Side-chain changes in a minibinder against a Deinococcus cavernae DUF1801 domain-containing protein

The binder covers a broad surface of this DUF1801 domain-containing protein: the N-terminal segment and first helix, a set of strands rich in arginine and lysine, their connecting loops, and the C-terminal strand. The binder has 64 residues, arranged as two helices between two strands.

Target sequence: MLFTQEEVNQRIQTDYEKLLRILPFEIREALKPVINDSEEVKIRFGRPLKIKHHGKWHKYDLVIRQDHLTDFRSRIDHIRDDNRAGIDGTGHRISRIPSADGKGTDGFNIRIARLYLISD

Starting binder sequence: GKRLILDIPYTDQDFVDQLKDWLEVFFDRGGKPEDLPKAIEVFLDWFNENYVLSDDYIEIEVEV

This is the structural model for those sequences.
């Protein structure tokens, strides 16, 4: 099935909205204005929110709290044994960040699916 | 043929950046040198699961 450029653009925006919808409010508001330029989001307990733009990590003025992690976890249906989760119908990937001893959850990493045109 | 990738592969700089962050957090939370081998093992497993083994693209055909 062939897709038009308009259909591709609509898919990209719909997929962004699906990600934004499951984020805790403070994190959603930080990501929303920059999501078109965002590659990755790191949510780690006790650390500033970090978002990757154009290959570089940027720290945001929001220190991640336990209620952020609990809220985000509650909005994710299933985390696989390999720590991966997804958002239905999107290419976005969520990874649970383990604690250093491997026994708990320290945060979440989100890889934002972006469309790239490539040729053989 | 044309393909669209919904994500991009990781880079060597991604590994370095992620490892630096992991170690910083480990020591900031009172991590001890004797626990470092375990912490690195956990990091490497997570990095491999999240970046190296991930197939992060969906191919779609685009009208030109």
């Amino acid at each position: 099935m062939l897709f038009t450029q308009e259909e591709v653009n609509q898919r990209i925006q719909t997929d962004y909205e699906k990600l934004l919808r499951i984020l805790p409010f403070e994190i959603r508001e930080a990501l929303k204005p920059v999501i078109n330029d965002s590659e990755e989001v790191k949510i780690r307990f006790g650390r500033p929110l970090k978002i990757k733009h154009h290959g570089k990590w940027h720290k945001y003025d929001l220190v991640i709290r336990q209620d952020h992690l609990t809220d985000f976890r509650s909005r994710i249906d299933h985390i696989r044994d390999d720590n991966r989760a997804g958002i239905d119908g999107t290419g976005h990937r969520i990874s649970r960040i383990p604690s250093a001893d491997g026994k708990g959850t320290d945060g979440f990493n989100i890889r934002i699916a972006r469309l790239y045109l490539i040729s053989d | 043929g044309k393909r669209l990738i919904l994500d991009i592969p990781y880079t060597d700089q991604d590994f370095v950046d992620q490892l630096k962050d992991w170690l910083e957090v480990f020591f900031d939370r009172g991590g001890k040198p004797e626990d470092l081998p375990k912490a690195i093992e956990v990091f490497l497993d997570w990095f491999n699961e999240n970046y190296v083994l991930s197939d992060d693209y969906i191919e779609i055909e685009v009208e030109v």

All structures here are computed, and each effect on binding is a judgement drawn from the modelled interface, not a measurement. Changes are always in the binder, and each mutant is compared with the parent sequence, the best design up to that point.

1. I8→R is predicted to be advantageous and enters the parent sequence. Both residues, in the loop after the first strand, hydrogen bond to target R111 through the backbone and pack on target Y116, so local contacts do not explain the gain. Elsewhere, binder Q18 gains a hydrogen bond to target E40, and the first strand adjusts: L4 reaches target Y116, while D7 loses its backbone pairing with target R114.

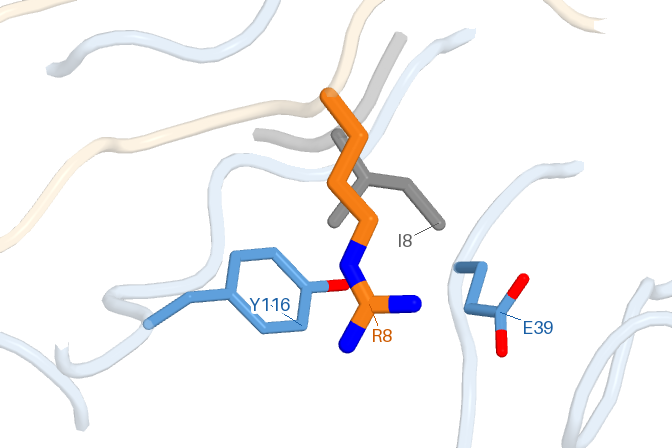
I8→R beside target E39 and Y116, with the old side chain in gray, the new one in orange and target residues in blue. These views use one predicted model apiece and draw its polar contacts as dashes; the text goes by what most predictions agree on, which may be fewer bonds.

2. W22→Y comes out behind in the prediction and is dropped. In the first helix, the tryptophan lies against target R44, I97 and P98. Tyrosine keeps I97 and hydrogen bonds to the backbone of P98 and S99, but gives up the other packing. The broad indole probably spans this patch in a way that a smaller ring and its hydroxyl cannot.

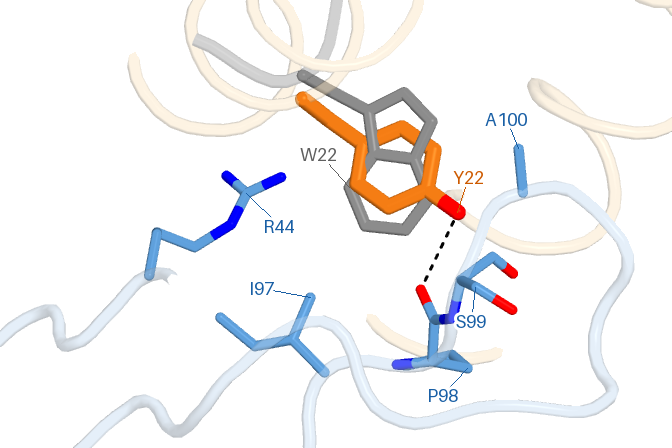
W22→Y with target R44, I97, P98, S99 and A100.

3. The prediction puts D7→P ahead, and the parent sequence takes it up. This loop residue trades a salt bridge with target R111 for packing on target R93, R111 and A113. Meanwhile, the backbone pairing with target I118 passes from binder R3 to K2, suggesting a shift in strand register. Proline may help by stiffening the end of the strand and resting its ring against the arginine side chains.

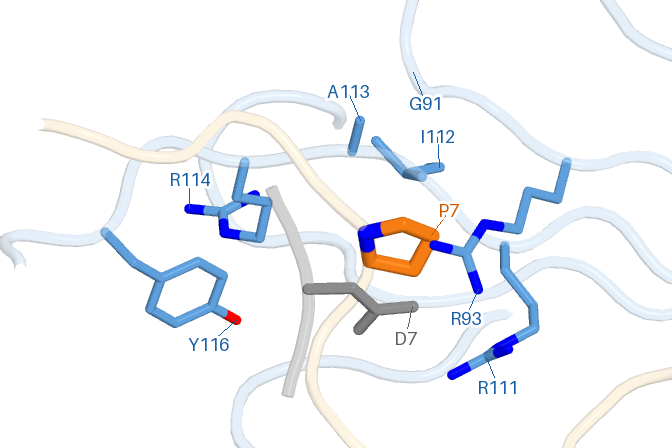
D7→P with target G91, R93, R111, I112, A113, R114 and Y116.

4. K38→L is predicted to be tolerated, without benefit, and is not kept. The lysine, in the second helix, only grazes target A100 and D101, whereas leucine packs on D101. A nonpolar contact with an acidic loop at the rim of the interface apparently adds little.

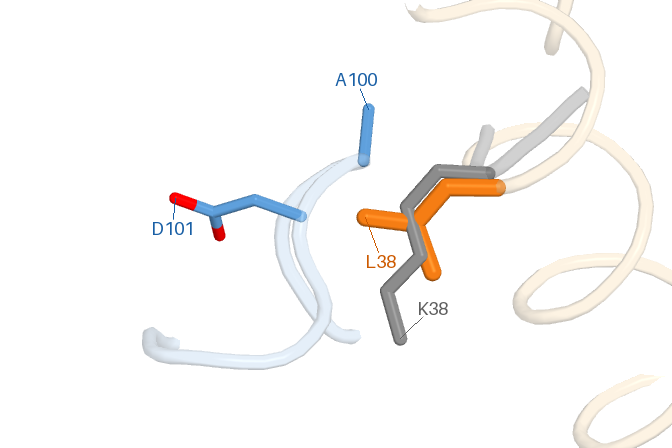
K38→L near target A100 and D101.

5. E24→P is damaging in the prediction, so the parent sequence stands. Proline still touches target R47 but cannot make the glutamate's salt bridge to it. It also lacks the amide hydrogen that a helix needs, and contacts along the first helix rearrange, with binder W22 and V25 both leaving target R44. The lost charge and a distorted helix could each contribute.

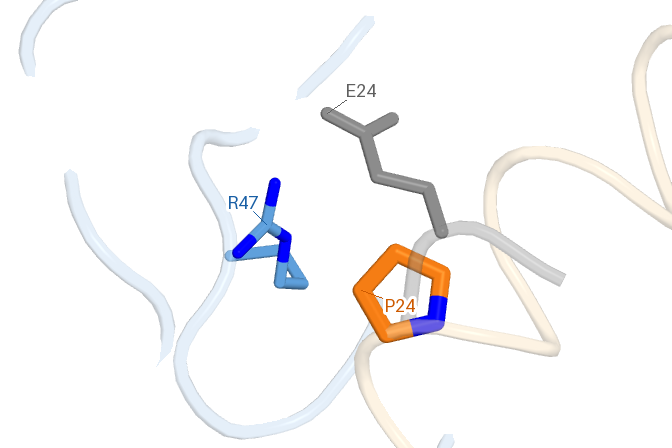
E24→P beside target R47.

6. E49→W falls far behind in the prediction and is discarded. The glutamate, in the second helix, packs on target D82. The mutant cannot be placed on the target with confidence, so its contacts are unknown. A bulky, rigid ring may be hard to accommodate at this polar spot.

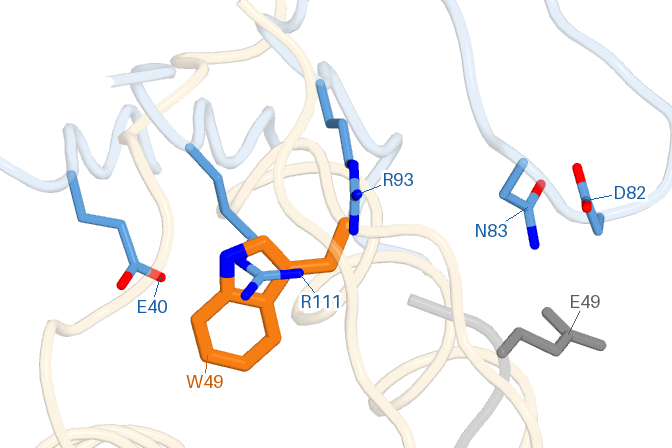
E49→W laid onto the parent sequence's pose, with target E40, D82, N83, R93 and R111.

7. R3→A with E49→K is predicted to be advantageous, and both changes are carried forward. In the first strand, alanine loses most of the arginine's packing on target L115, Y116 and L117. Lysine packs on target D82 as glutamate did; no salt bridge appears, although it removes a negative charge from beside that aspartate. Binder V62 also gains contact with target Q5. Relief of repulsion is plausible, but the gain cannot be assigned to either change.

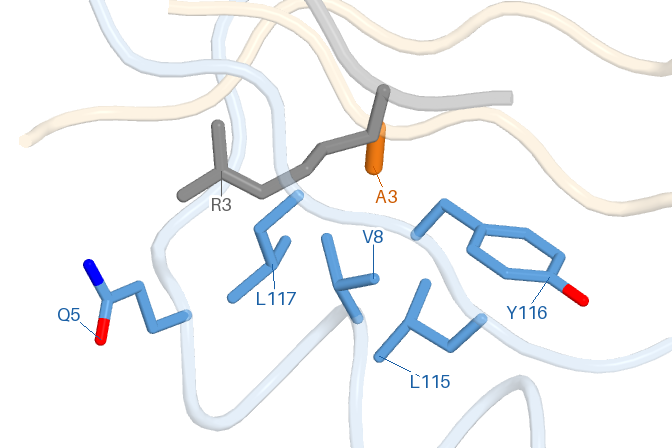
R3→A with target Q5, V8, L115, Y116 and L117.

8. With L4→E the design comes out behind in the prediction, and leucine stays. Both residues pair with the backbone of target Y116 and pack on target I118. Since the contacts are unchanged, the likely cost is chemical: a carboxylate is a poor neighbour for isoleucine, and glutamate is less suited to a strand.

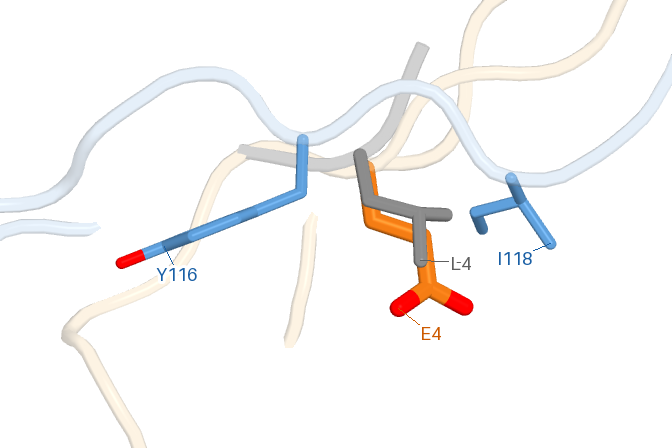
L4→E with target Y116 and I118.

9. L6→Y with S54→D leaves the prediction about level, and neither is adopted. Tyrosine preserves the first strand's backbone pairing with target R114 and its packing on target Y116. In the loop after the second helix, serine hydrogen bonds to and packs on target R93, while aspartate forms salt bridges with target R84 and R93. The new ion pairs bring no net gain in this combination, perhaps because pairing charges costs them their hydration.

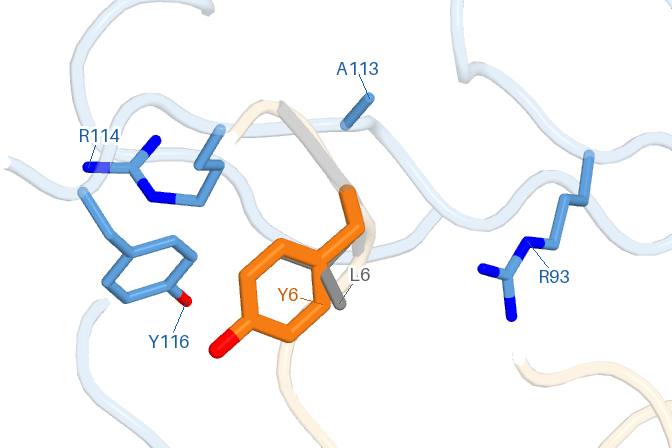
L6→Y with target R93, A113, R114 and Y116.

10. P7→W with V25→W is predicted to be severely damaging, and both are dropped. W7 retains the proline's packing partners and adds hydrogen bonds to the backbone of target G91 and R111. W25, in the first helix, keeps target R44 and R47 and reaches target D106 and the backbone of F45. However, binder R29 loses its own hydrogen bond to F45, and Q18 its bond to target E40. The large rings may crowd the interface despite their added contacts, though either could be responsible.

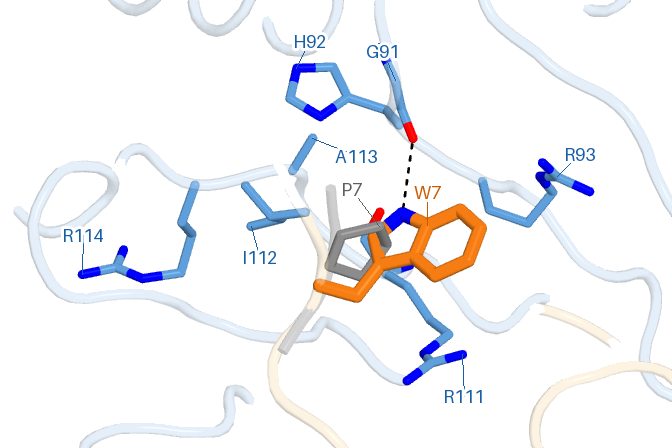
P7→W with target G91, H92, R93, R111, I112, A113 and R114.

11. V25→I makes no real difference to the prediction, so valine remains. Both side chains pack on target R44 and R47, presumably against their aliphatic portions. There seems to be room for an extra carbon, but no reward for it.

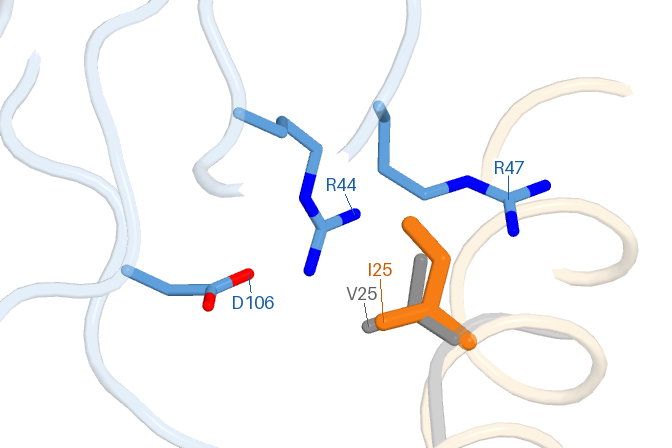
V25→I with target R44, R47 and D106.

12. The mutant carrying L4→M and E63→T comes out behind in the prediction and is set aside. Methionine keeps the leucine's contacts with target Y116 and I118. Near the binder's C-terminus, threonine retains packing on target L2 and backbone pairing with F3 but no longer reaches T4, and binder V62 loses target Q5. The cause could be the shorter reach at 63, a poorer fit at 4, or both.

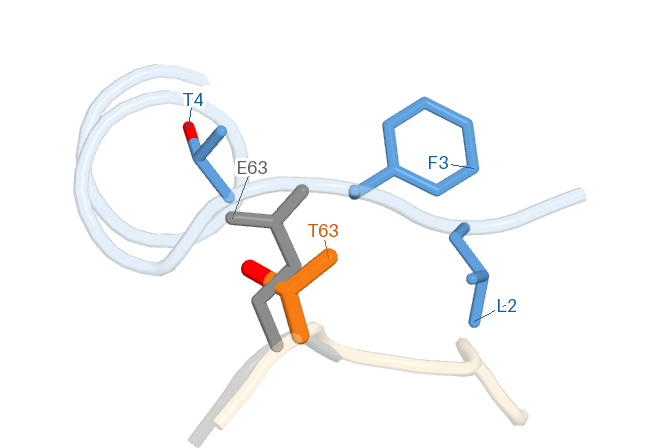
E63→T with target L2, F3 and T4.

13. I60→L is tolerated in the prediction but offers no gain, and the parent sequence is unchanged. Either isomer packs on target F3 from the second strand, suggesting that this ring accepts a mid-sized aliphatic partner regardless of where it branches.

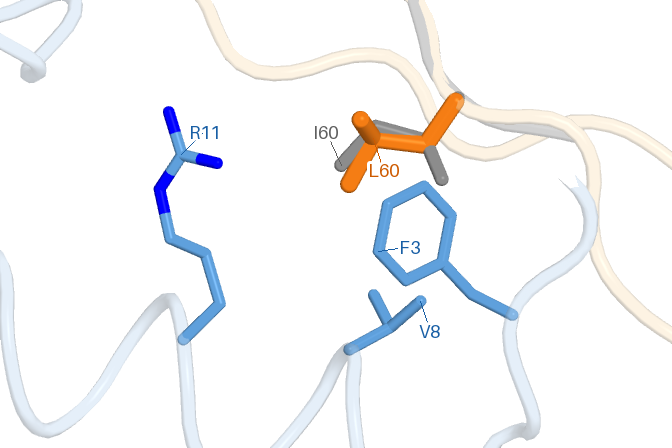
I60→L with target F3, V8 and R11.

14. Combining P7→G and D56→K puts the design far behind in the prediction, and neither change is retained. Glycine loses the proline's packing on target R93 and R111 and scarcely meets A113. In the loop before the second strand, D56 hydrogen bonds to target R93 through the backbone, whereas lysine brings a like charge close to it. Binder S54 also loses R93, and I58 loses target T90. A looser loop and charge repulsion are both plausible, and this mutant does not separate them.

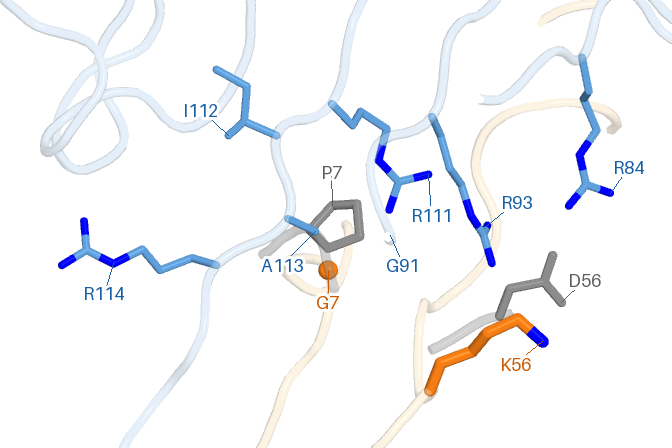
P7→G and D56→K with target R84, G91, R93, R111, I112, A113 and R114.

15. R8→Y with Q18→N is predicted to be neutral and is not taken forward. In the parent sequence, R8 now forms a salt bridge with target E39 but also lies near the like-charged target R114. Tyrosine loses both the attraction and the repulsion, and packs on target E39, R114 and Y116. In the first helix, the shorter asparagine keeps the hydrogen bond to target K42 but not that to E40. These gains and losses may offset one another.

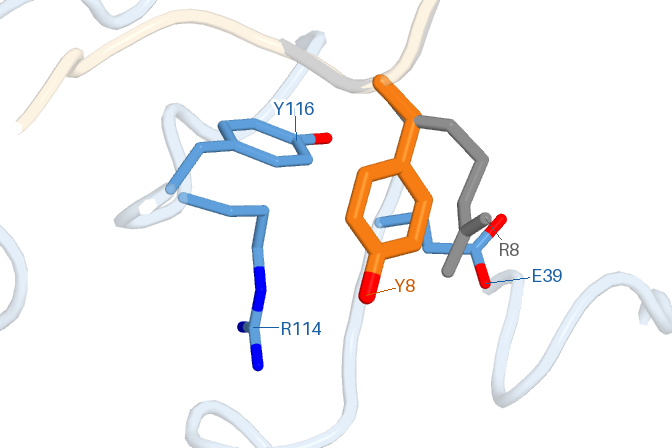
R8→Y with target E39, R114 and Y116.

16. D21→Y with E63→M comes out even in the prediction, leaving the parent sequence as it is. In the first helix, D21 forms salt bridges with target R44 and K50; tyrosine instead packs on target K42, R47 and K50 and hydrogen bonds to R47. An aromatic ring against basic side chains may compensate for the lost ion pairs. Methionine preserves the glutamate's contacts with target L2, F3 and T4, hinting that length matters more than charge at 63.

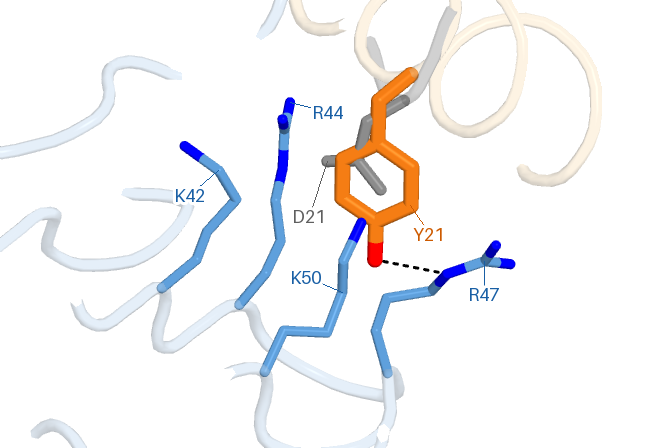
D21→Y with target K42, R44, R47 and K50.

The best design overall is mutant 7, which carries R3→A, D7→P, I8→R and E49→K. It comes out far ahead of the starting binder in the prediction, with a confidently modelled interface.

Final binder sequence: GKALILPRPYTDQDFVDQLKDWLEVFFDRGGKPEDLPKAIEVFLDWFNKNYVLSDDYIEIEVEV

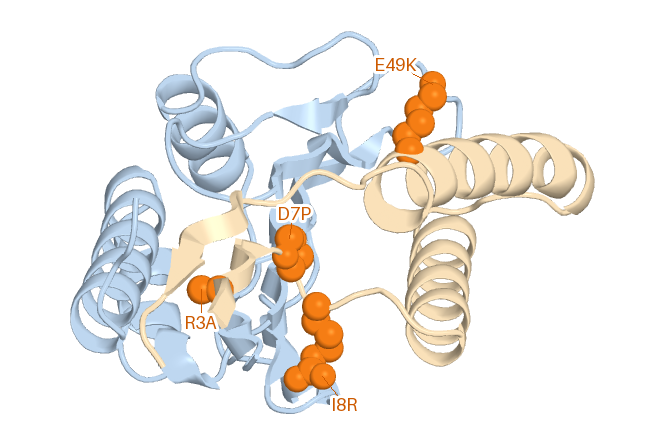
The final complex, with the target in pale blue, the binder in pale orange and side chains that differ from the start as orange spheres.

Against this target, the predictions favor a binder anchored by backbone pairing at both ends: binder positions 2, 4 and 6 with target I118, Y116 and R114, and positions 61 and 63 with target F3. They favor leucine at 4, a mid-sized aliphatic residue at 60, and probably a long side chain at 63. After the first strand, proline at 7 is preferred to aspartate and arginine at 8 to isoleucine, with tyrosine at 8 tolerated in combination. Alanine at 3 and lysine at 49 are favored as a pair.

In the helices, the predictions favor tryptophan at binder position 22 over target R44, I97 and P98, valine or isoleucine at 25, and glutamate at 24 facing target R47. Binder W46 on target I97 and P98, Y51 on target E40 and R111, and D28 on target R47 also carry the modelled interface, although none was varied.

The predictions disfavor glutamate at binder position 4, tyrosine at 22, proline at 24 and especially tryptophan at 49. They also disfavor methionine at 4 with threonine at 63 and, strongly, tryptophans at both 7 and 25, or glycine at 7 with lysine at 56 beside target R93. Added contacts alone do not ensure a better predicted interface.